Designing a nanobody against an addiction module antidote protein

The target was an addiction module antidote protein from Campylobacterales: MKEEFTKFNLEDYLITDELRKEYLNQVLADGDIEEFKRALFYIAKSKGIENVAKKANLNRESFYKMFKENSKPRFESIFKVVNALDIKLVYA

The binder began as this nanobody, numbered sequentially along its chain: QVQLQESGGGLVQPGGSLRLSCAASGDVSRIIFIGWYRQSPGKQRELVATIDPSASGNHVYSVKGRFTISRENAKNAWYLQMNSLKPEDTGVYYCHALLSRFLSSWGQGTQVTVSS

Modelled complex:
């Protein structure tokens, strides 16, 4: 079977906070900033974009622009989103 | 590339059990999650169970209490144990791998038919 870029819902896998944390940990281990940005976006989507953006003190448009490919958001903005997800980074 | 091969499907009576297997080959280090999906006649594929690929396999989820997902130790294989099967469980079961860089891989599917 060949790999496919689409035709699945990544959100299907992001059901619990434990699965969300594991996904983020795997992506962080890859060290690819674009993959990390997309991972945060899908985790936020799985918990509700509007709610997460509000907690991060971002409007909806700014939230989406932050995660566009090749965007360079400030670390402060990333930090606010991570905190708004209510997911604490844990070293194993 | 990552390739997936399902096996273990077949015809079973209501109340019976089946164990489906999913074997992965290729660049398996890229696998982030393994999931089992089901496609019933006239419906879309739905996730029924998932497991992270960690050595321990500690992060599992299953939508059906009658279904249990597990990993074969020291192998790139995963199982879906289906117990107390009902006619509504009839469908094609697919193994799916979520891969790094937002890629994924599907198996070919294995038919499960639950009828008397």
């Amino acid at each position: 079977m060949k790999e496919e870029f689409t035709k699945f819902n990544l959100e299907d896998y992001l059901i619990t906070d434990e699965l969300r944390k594991e996904y983020l940990n795997q992506v962080l281990a890859d060290g690819d900033i674009e993959e990390f940005k997309r991972a945060l976006f899908y985790i936020a989507k799985s918990k509700g974009i509007e709610n997460v953006a509000k907690k991060a003190n971002l409007n909806r448009e700014s939230f989406y622009k932050m995660f566009k490919e090749n965007s360079k958001p400030r670390f402060e903005s990333i930090f606010k989103v991570v905190n708004a997800l209510d997911i604490k980074l844990v070293y194993a | 590339q990552v390739q997936l091969q399902e096996s273990g499907g077949g015809l079973v009576q209501p109340g019976g059990s089946l164990r489906l297997s999913c074997a992965a080959s290729g660049d398996v280090s890229r696998i982030i999650f393994i999931g089992w999906y089901r496609q019933s006649p006239g419906k879309q594929r739905e996730l029924v169970a998932t497991i992270d690929p960690s050595a321990s396999g500690n992060h599992v989820y299953s939508v059906k209490g009658r279904f249990t997902i597990s990993r074969e130790n020291a192998k790139n294989a995963w199982y879906l144990q289906m117990n107390s099967l009902k006619p509504e469980d009839t469908g094609v079961y697919y193994c799916h791998a979520l891969l790094s860089r937002f890629l994924s891989s599907w198996g070919q599917g294995t038919q499960v038919t639950v009828s008397s």

Every structure and binding effect here was predicted by computer, not measured.

1. Under Ile32Leu and Leu98Met, the predicted interface became far weaker. Binder Ile32, in CDR1, had rested against target Tyr23 and Gln26, and Leu98, in CDR3, against target Phe8, Leu10, Tyr13 and Tyr23. The mutant could not be placed reliably. Both edits kept hydrophobic character, so shape may have mattered on this largely aromatic surface.

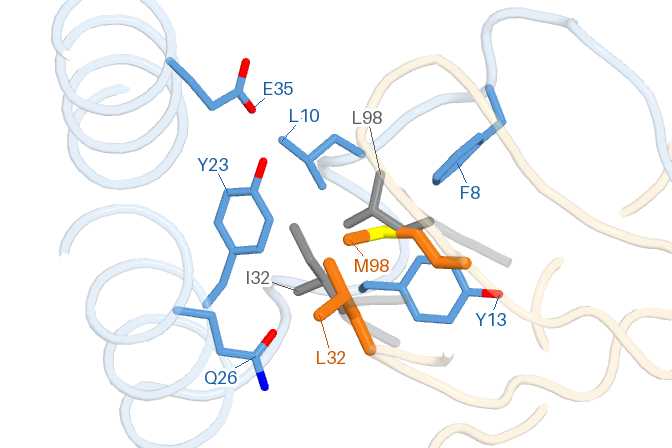
Ile32Leu and Leu98Met, old side chains gray and new ones orange, with target residues including Tyr13, Tyr23 and Gln26 in blue. Here and below, any dashes link polar atoms that lie close in one sampled model; a bond that most other predictions lack is treated as absent in the text.

2. Introduced into the starting binder, Gly35Ala and Ser104Asp were a large setback for predicted binding. Both original residues had made backbone hydrogen bonds, Gly35 to target Tyr13 and Ser104 to target Glu4. Added bulk near the tyrosine or negative charge near the glutamate could have interfered, but no dependable structure emerged.

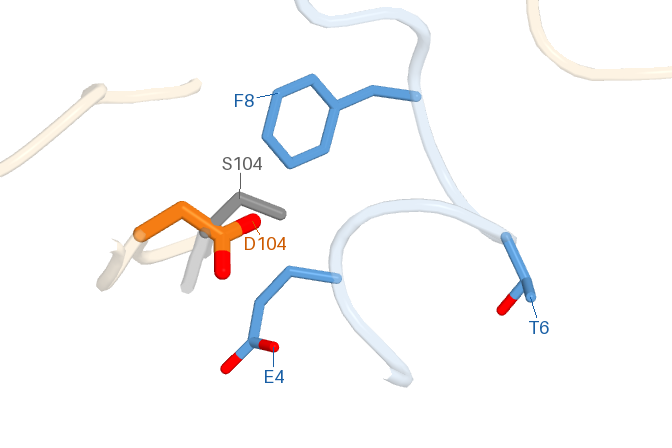
Ser104Asp with target Glu4, Thr6 and Phe8.

3. The outcome of Ile32His, Phe33Leu, Asp52Asn and Leu98Ile was a large loss of predicted binding. Binder Phe33 had nestled among target Tyr13, Leu19, Glu22 and Tyr23. Disturbed packing perhaps outweighed any relief from neutralizing binder Asp52 beside target Glu22, although the mutant's placement was uncertain.

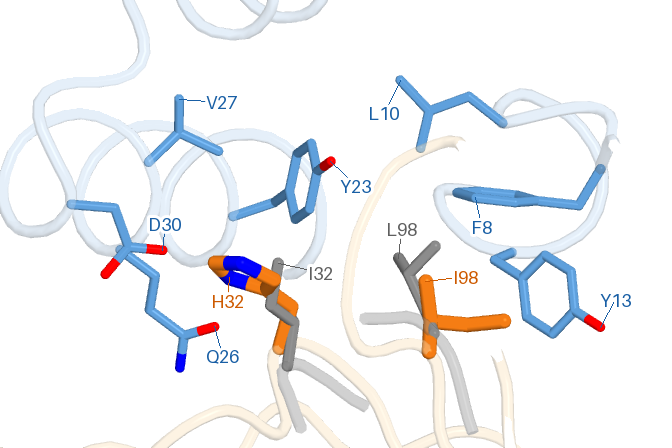
Ile32His and Leu98Ile with target Leu10, Tyr13, Tyr23 and Gln26.

4. Under Asp52Asn, Leu98Ile, Ser104Phe and Ser105Ile, the modelled interface became much weaker. Binder Leu98 and Ser104 had both touched target Phe8, while Ser105 had only grazed the target's N-terminus. Altered branching and extra bulk may have fitted poorly there, but no reliable complex showed it.

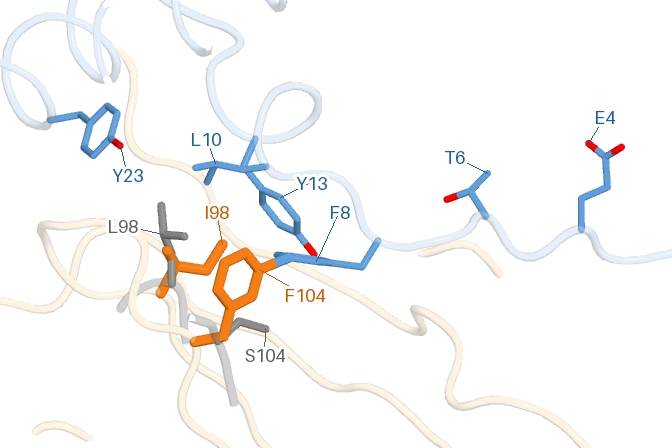
Leu98Ile and Ser104Phe with target Glu4, Phe8, Leu10 and Tyr13.

5. Introduced together, Leu99Arg and Ser104Asp were a setback for computed binding. In CDR3, Leu99 had lain against target Glu3, and Ser104 had paired backbones with target Glu4. Arginine might have suited that acidic stretch, but the new contacts were too uncertain to interpret. The starting binder remained the running best.

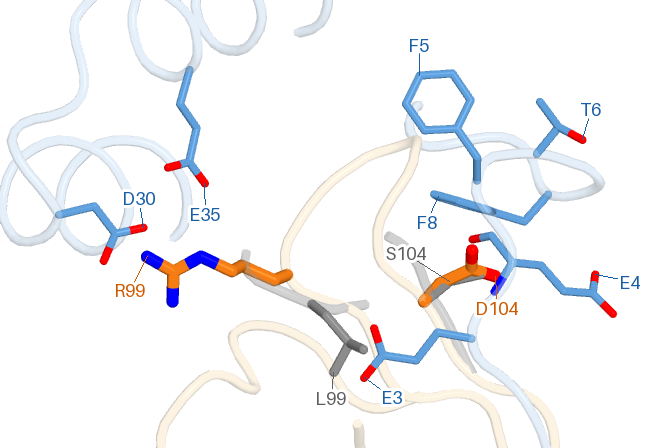
Leu99Arg and Ser104Asp laid onto the earlier pose, with target Glu3, Glu4 and Phe8.

6. The outcome of Ile32Arg and Ser100Arg was a gain in predicted binding. Binder Arg32 kept the packing against target Tyr23 and Gln26, reached Val27, and added a backbone hydrogen bond to Gln26 and salt bridges to Asp30 and Glu35. Binder Arg100 also bridged to target Asp30, which serine had hardly reached. Matching this acidic patch probably helped, and both edits entered the running best.

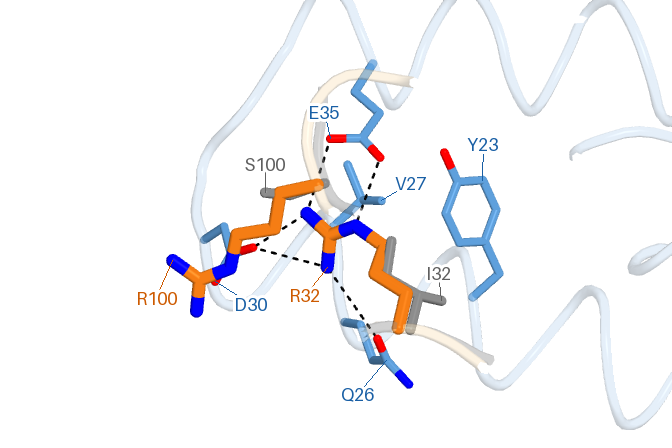
Ile32Arg and Ser100Arg with target Gln26, Asp30 and Glu35.

7. Under Ile34Asn and Phe102Val, the predicted interface became neither clearly stronger nor weaker. Binder position 34 still just brushed target Tyr13. Valine at CDR3 position 102 kept contact with target Phe5, Thr6 and Leu10 but lost Glu35 and Arg38, suggesting that the aromatic ring was dispensable. Neither edit was kept.

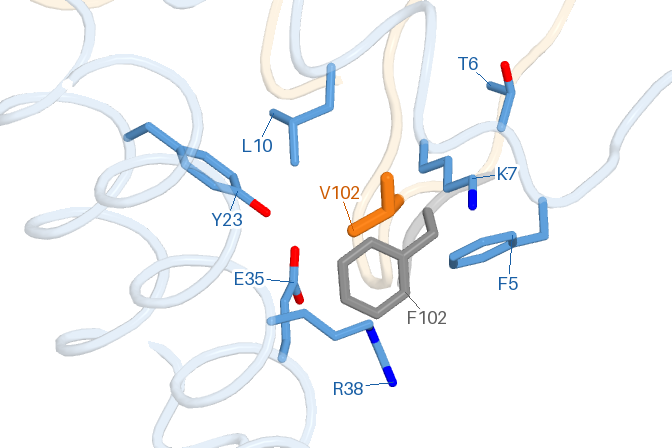
Phe102Val with target Phe5, Leu10, Glu35 and Arg38.

8. Introduced into the running best, Arg32Glu, Phe102Tyr, Ser104Ile and Ser105Thr were a severe setback for predicted binding. An acid replaced the arginine that had paired with target Asp30 and Glu35, making repulsion plausible. With three accompanying CDR3 edits and no trustworthy placement, the cause stayed unresolved.

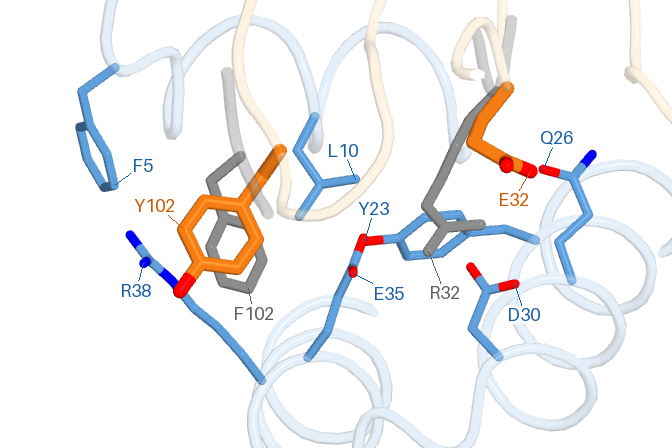
Arg32Glu and Phe102Tyr laid onto the earlier pose, with target Asp30, Glu35 and Arg38.

9. The outcome of Asp52Gly, Ser54Glu, Ser56Thr and Phe102Glu was a gain in computed binding. Binder Glu102 gave up target Phe5 but formed a salt bridge with Arg38 and lay against Leu10 and Tyr42, despite nearby Glu35. In CDR2, Gly52 removed an acid beside target Glu22, though binder Glu54 introduced another, and Thr56 made no lasting contact. The salt bridge may have contributed, and all four edits were carried forward.

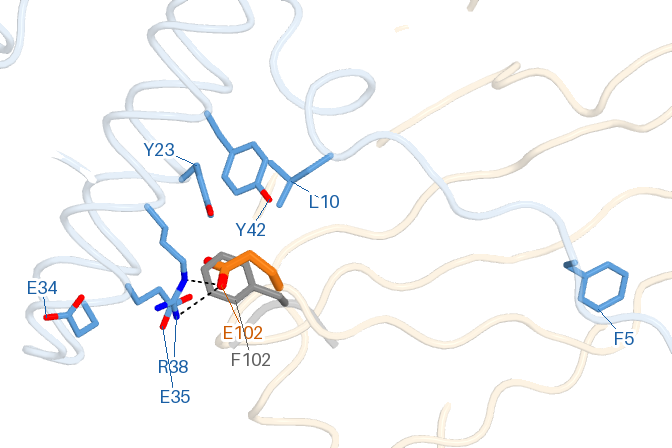
Phe102Glu with target Leu10, Glu35, Arg38 and Tyr42.

10. Under Pro53Thr and Ala55Gly, the predicted interface became stronger. Where binder Pro53 had simply leaned on target Glu22 and Gln26, threonine made a backbone hydrogen bond to the first and a hydrogen bond to the second. Binder Gly55 added a backbone bond to target Glu22, where alanine had made no lasting contact. A more flexible CDR2 probably wrapped that glutamate better. This mutant became the running best.

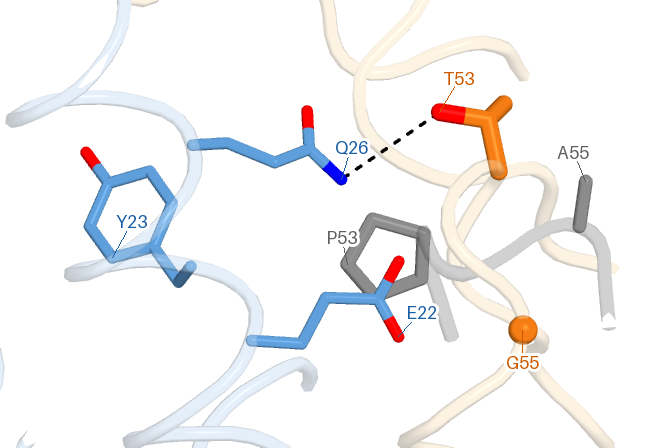
Pro53Thr and Ala55Gly with target Glu22, Tyr23 and Gln26.

11. Introduced into this binder, His59Phe and Glu102Gln were a setback for modelled binding. Binder Phe59 lost the histidine's contacts with target Ile15 and Thr16. Binder Gln102 hydrogen-bonded to target Tyr23 and Arg38 but, being neutral, gave up the salt bridge. Either loss could have been responsible.

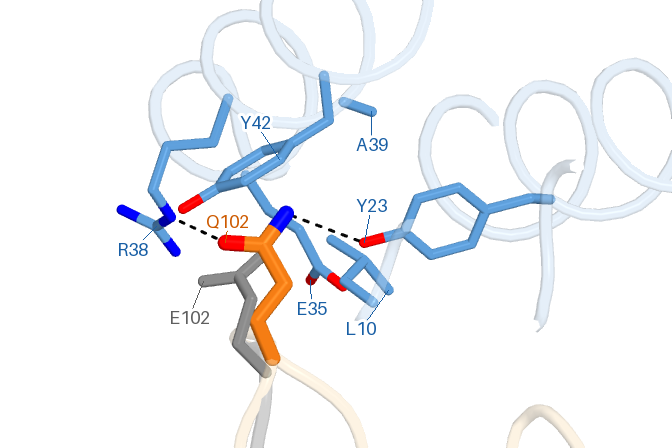
Glu102Gln with target Leu10, Tyr23 and Arg38.

12. The outcome of Glu54Asp, Arg101Ser, Glu102Lys and Ser104Asp was a large loss of predicted binding. Binder Lys102 scarcely touched the target, and the salt bridge to target Arg38 vanished. Binder Asp54 kept its backbone bond to target Glu22 but lost its packing and brought like charges close. Binder positions 101 and 104 kept their contacts, leaving the charge reversal a likely contributor.

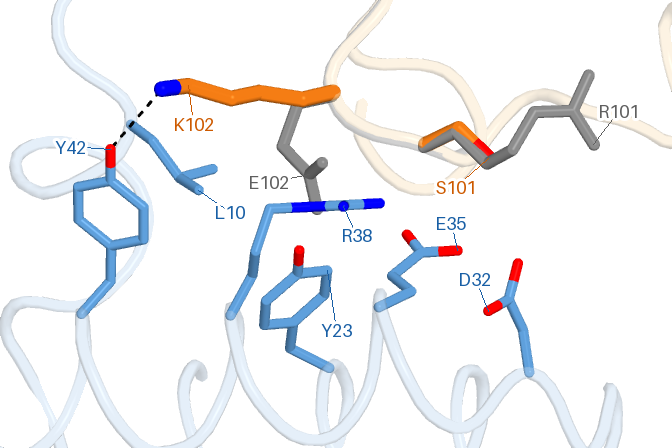
Glu102Lys and Arg101Ser with target Glu35, Arg38 and Tyr42.

13. Under Gly35Ile, Gly52His, Gly57Phe and Arg100Gln, the computed interface became far weaker. The side chains replacing glycines all found contacts, but the binder shifted and its Arg32 left target Tyr23 and Gln26. Binder Phe57 lacked the glycine's backbone bond to target Glu22, and position 100 lost its salt bridge to target Asp30. Added bulk may have displaced the binder.

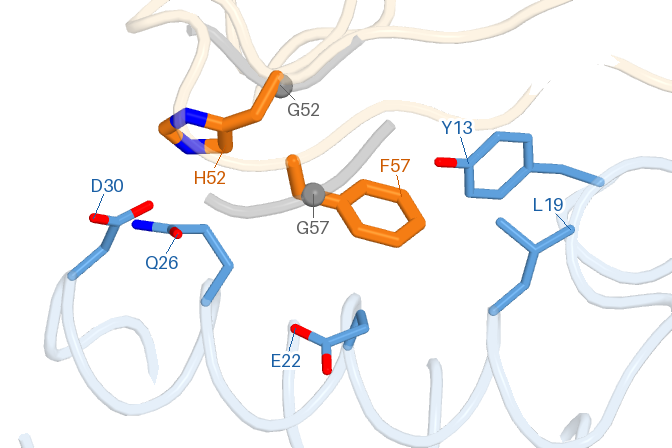
Gly52His and Gly57Phe with target Leu19, Glu22 and Gln26, the old binder laid onto the new pose.

14. Introduced into the running best, Gly52Asp and Asn58His were a setback for predicted binding. Binder His58 gained packing against target Leu19, but Asp52 returned a negative charge beside target Glu22. Binder Glu54 lost its hold on target Glu22 and Gln26, suggesting that the loop had been unsettled.

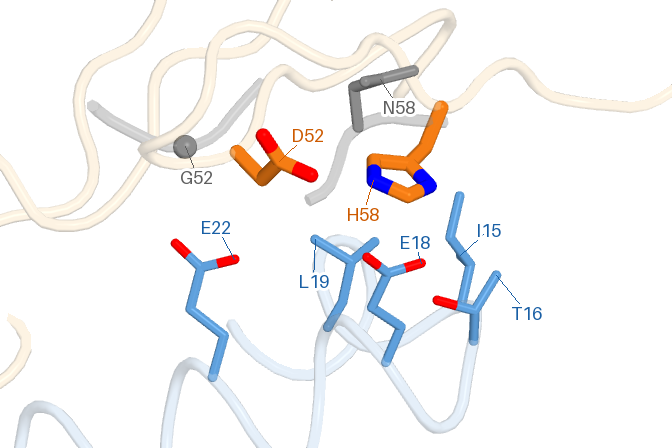
Gly52Asp and Asn58His with target Leu19 and Glu22, the old binder laid onto the new pose.

15. The outcome of Ile34Pro and Gly52Pro was a large loss of modelled binding. Binder Pro34 lost the faint contact with target Tyr13, while Pro52 pressed against target Glu22. The binder moved, and its Thr53 lost the backbone bond to that glutamate. Proline's rigid ring and missing amide hydrogen may have distorted the backbone.

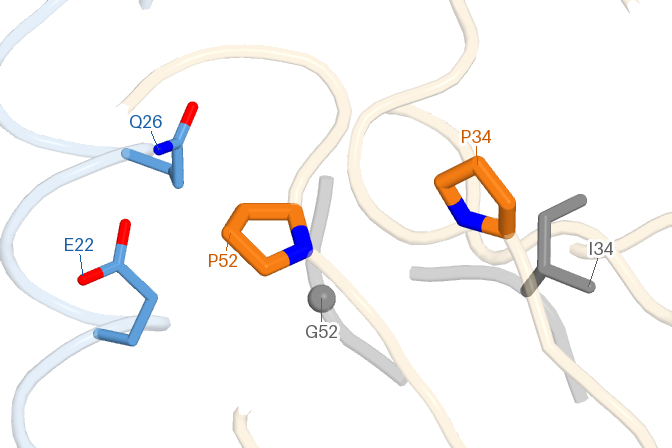
Ile34Pro and Gly52Pro with target Glu22 and Gln26.

16. Under Arg32Gln and Ile34Met, the predicted interface became far weaker. Binder Gln32 still met target Tyr23 and Gln26 but lost Val27 and the salt bridges to Asp30 and Glu35. Binder Met34, like isoleucine, only skimmed target Tyr13. The missing charge seemed the likelier cause, even though binder Arg101 picked up a salt bridge to target Glu35.

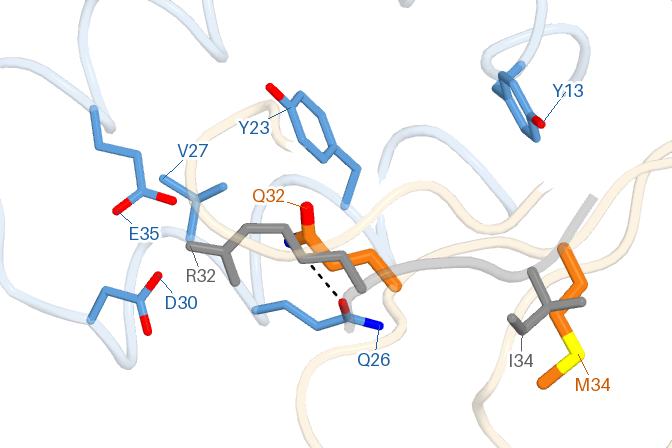
Arg32Gln and Ile34Met with target Tyr13, Gln26, Asp30 and Glu35.

The best design overall was mutant 10, predicted to bind far better than the start: QVQLQESGGGLVQPGGSLRLSCAASGDVSRIRFIGWYRQSPGKQRELVATIGTEGTGNHVYSVKGRFTISRENAKNAWYLQMNSLKPEDTGVYYCHALLRRELSSWGQGTQVTVSS

It carried Ile32Arg, Asp52Gly, Pro53Thr, Ser54Glu, Ala55Gly, Ser56Thr, Ser100Arg and Phe102Glu.

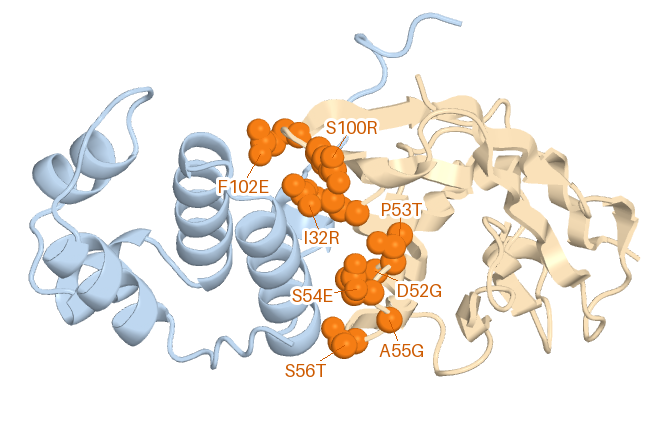
The final complex, target pale blue and binder pale orange, with side chains that differ from the start as orange spheres.

The predictions favored matched charges: arginines at binder positions 32 and 100 facing the target's Asp30 and Glu35 patch, and glutamate at 102 facing target Arg38. They also favored a CDR2 with glycines at 52, 55 and 57 and threonine at 53, whose residues 53 to 57 made backbone hydrogen bonds to target Glu22. The binder's Phe33, His96 and Leu98 supplied rings and hydrophobic packing around target Tyr13.

Because edits always came in groups, the warnings were inferences. The predictions disfavored removing or reversing the paired charges, reshaping binder Phe33 or Leu98, replacing Ser104, enlarging Gly35 or Gly57, and putting an acid, a bulky residue or proline at position 52.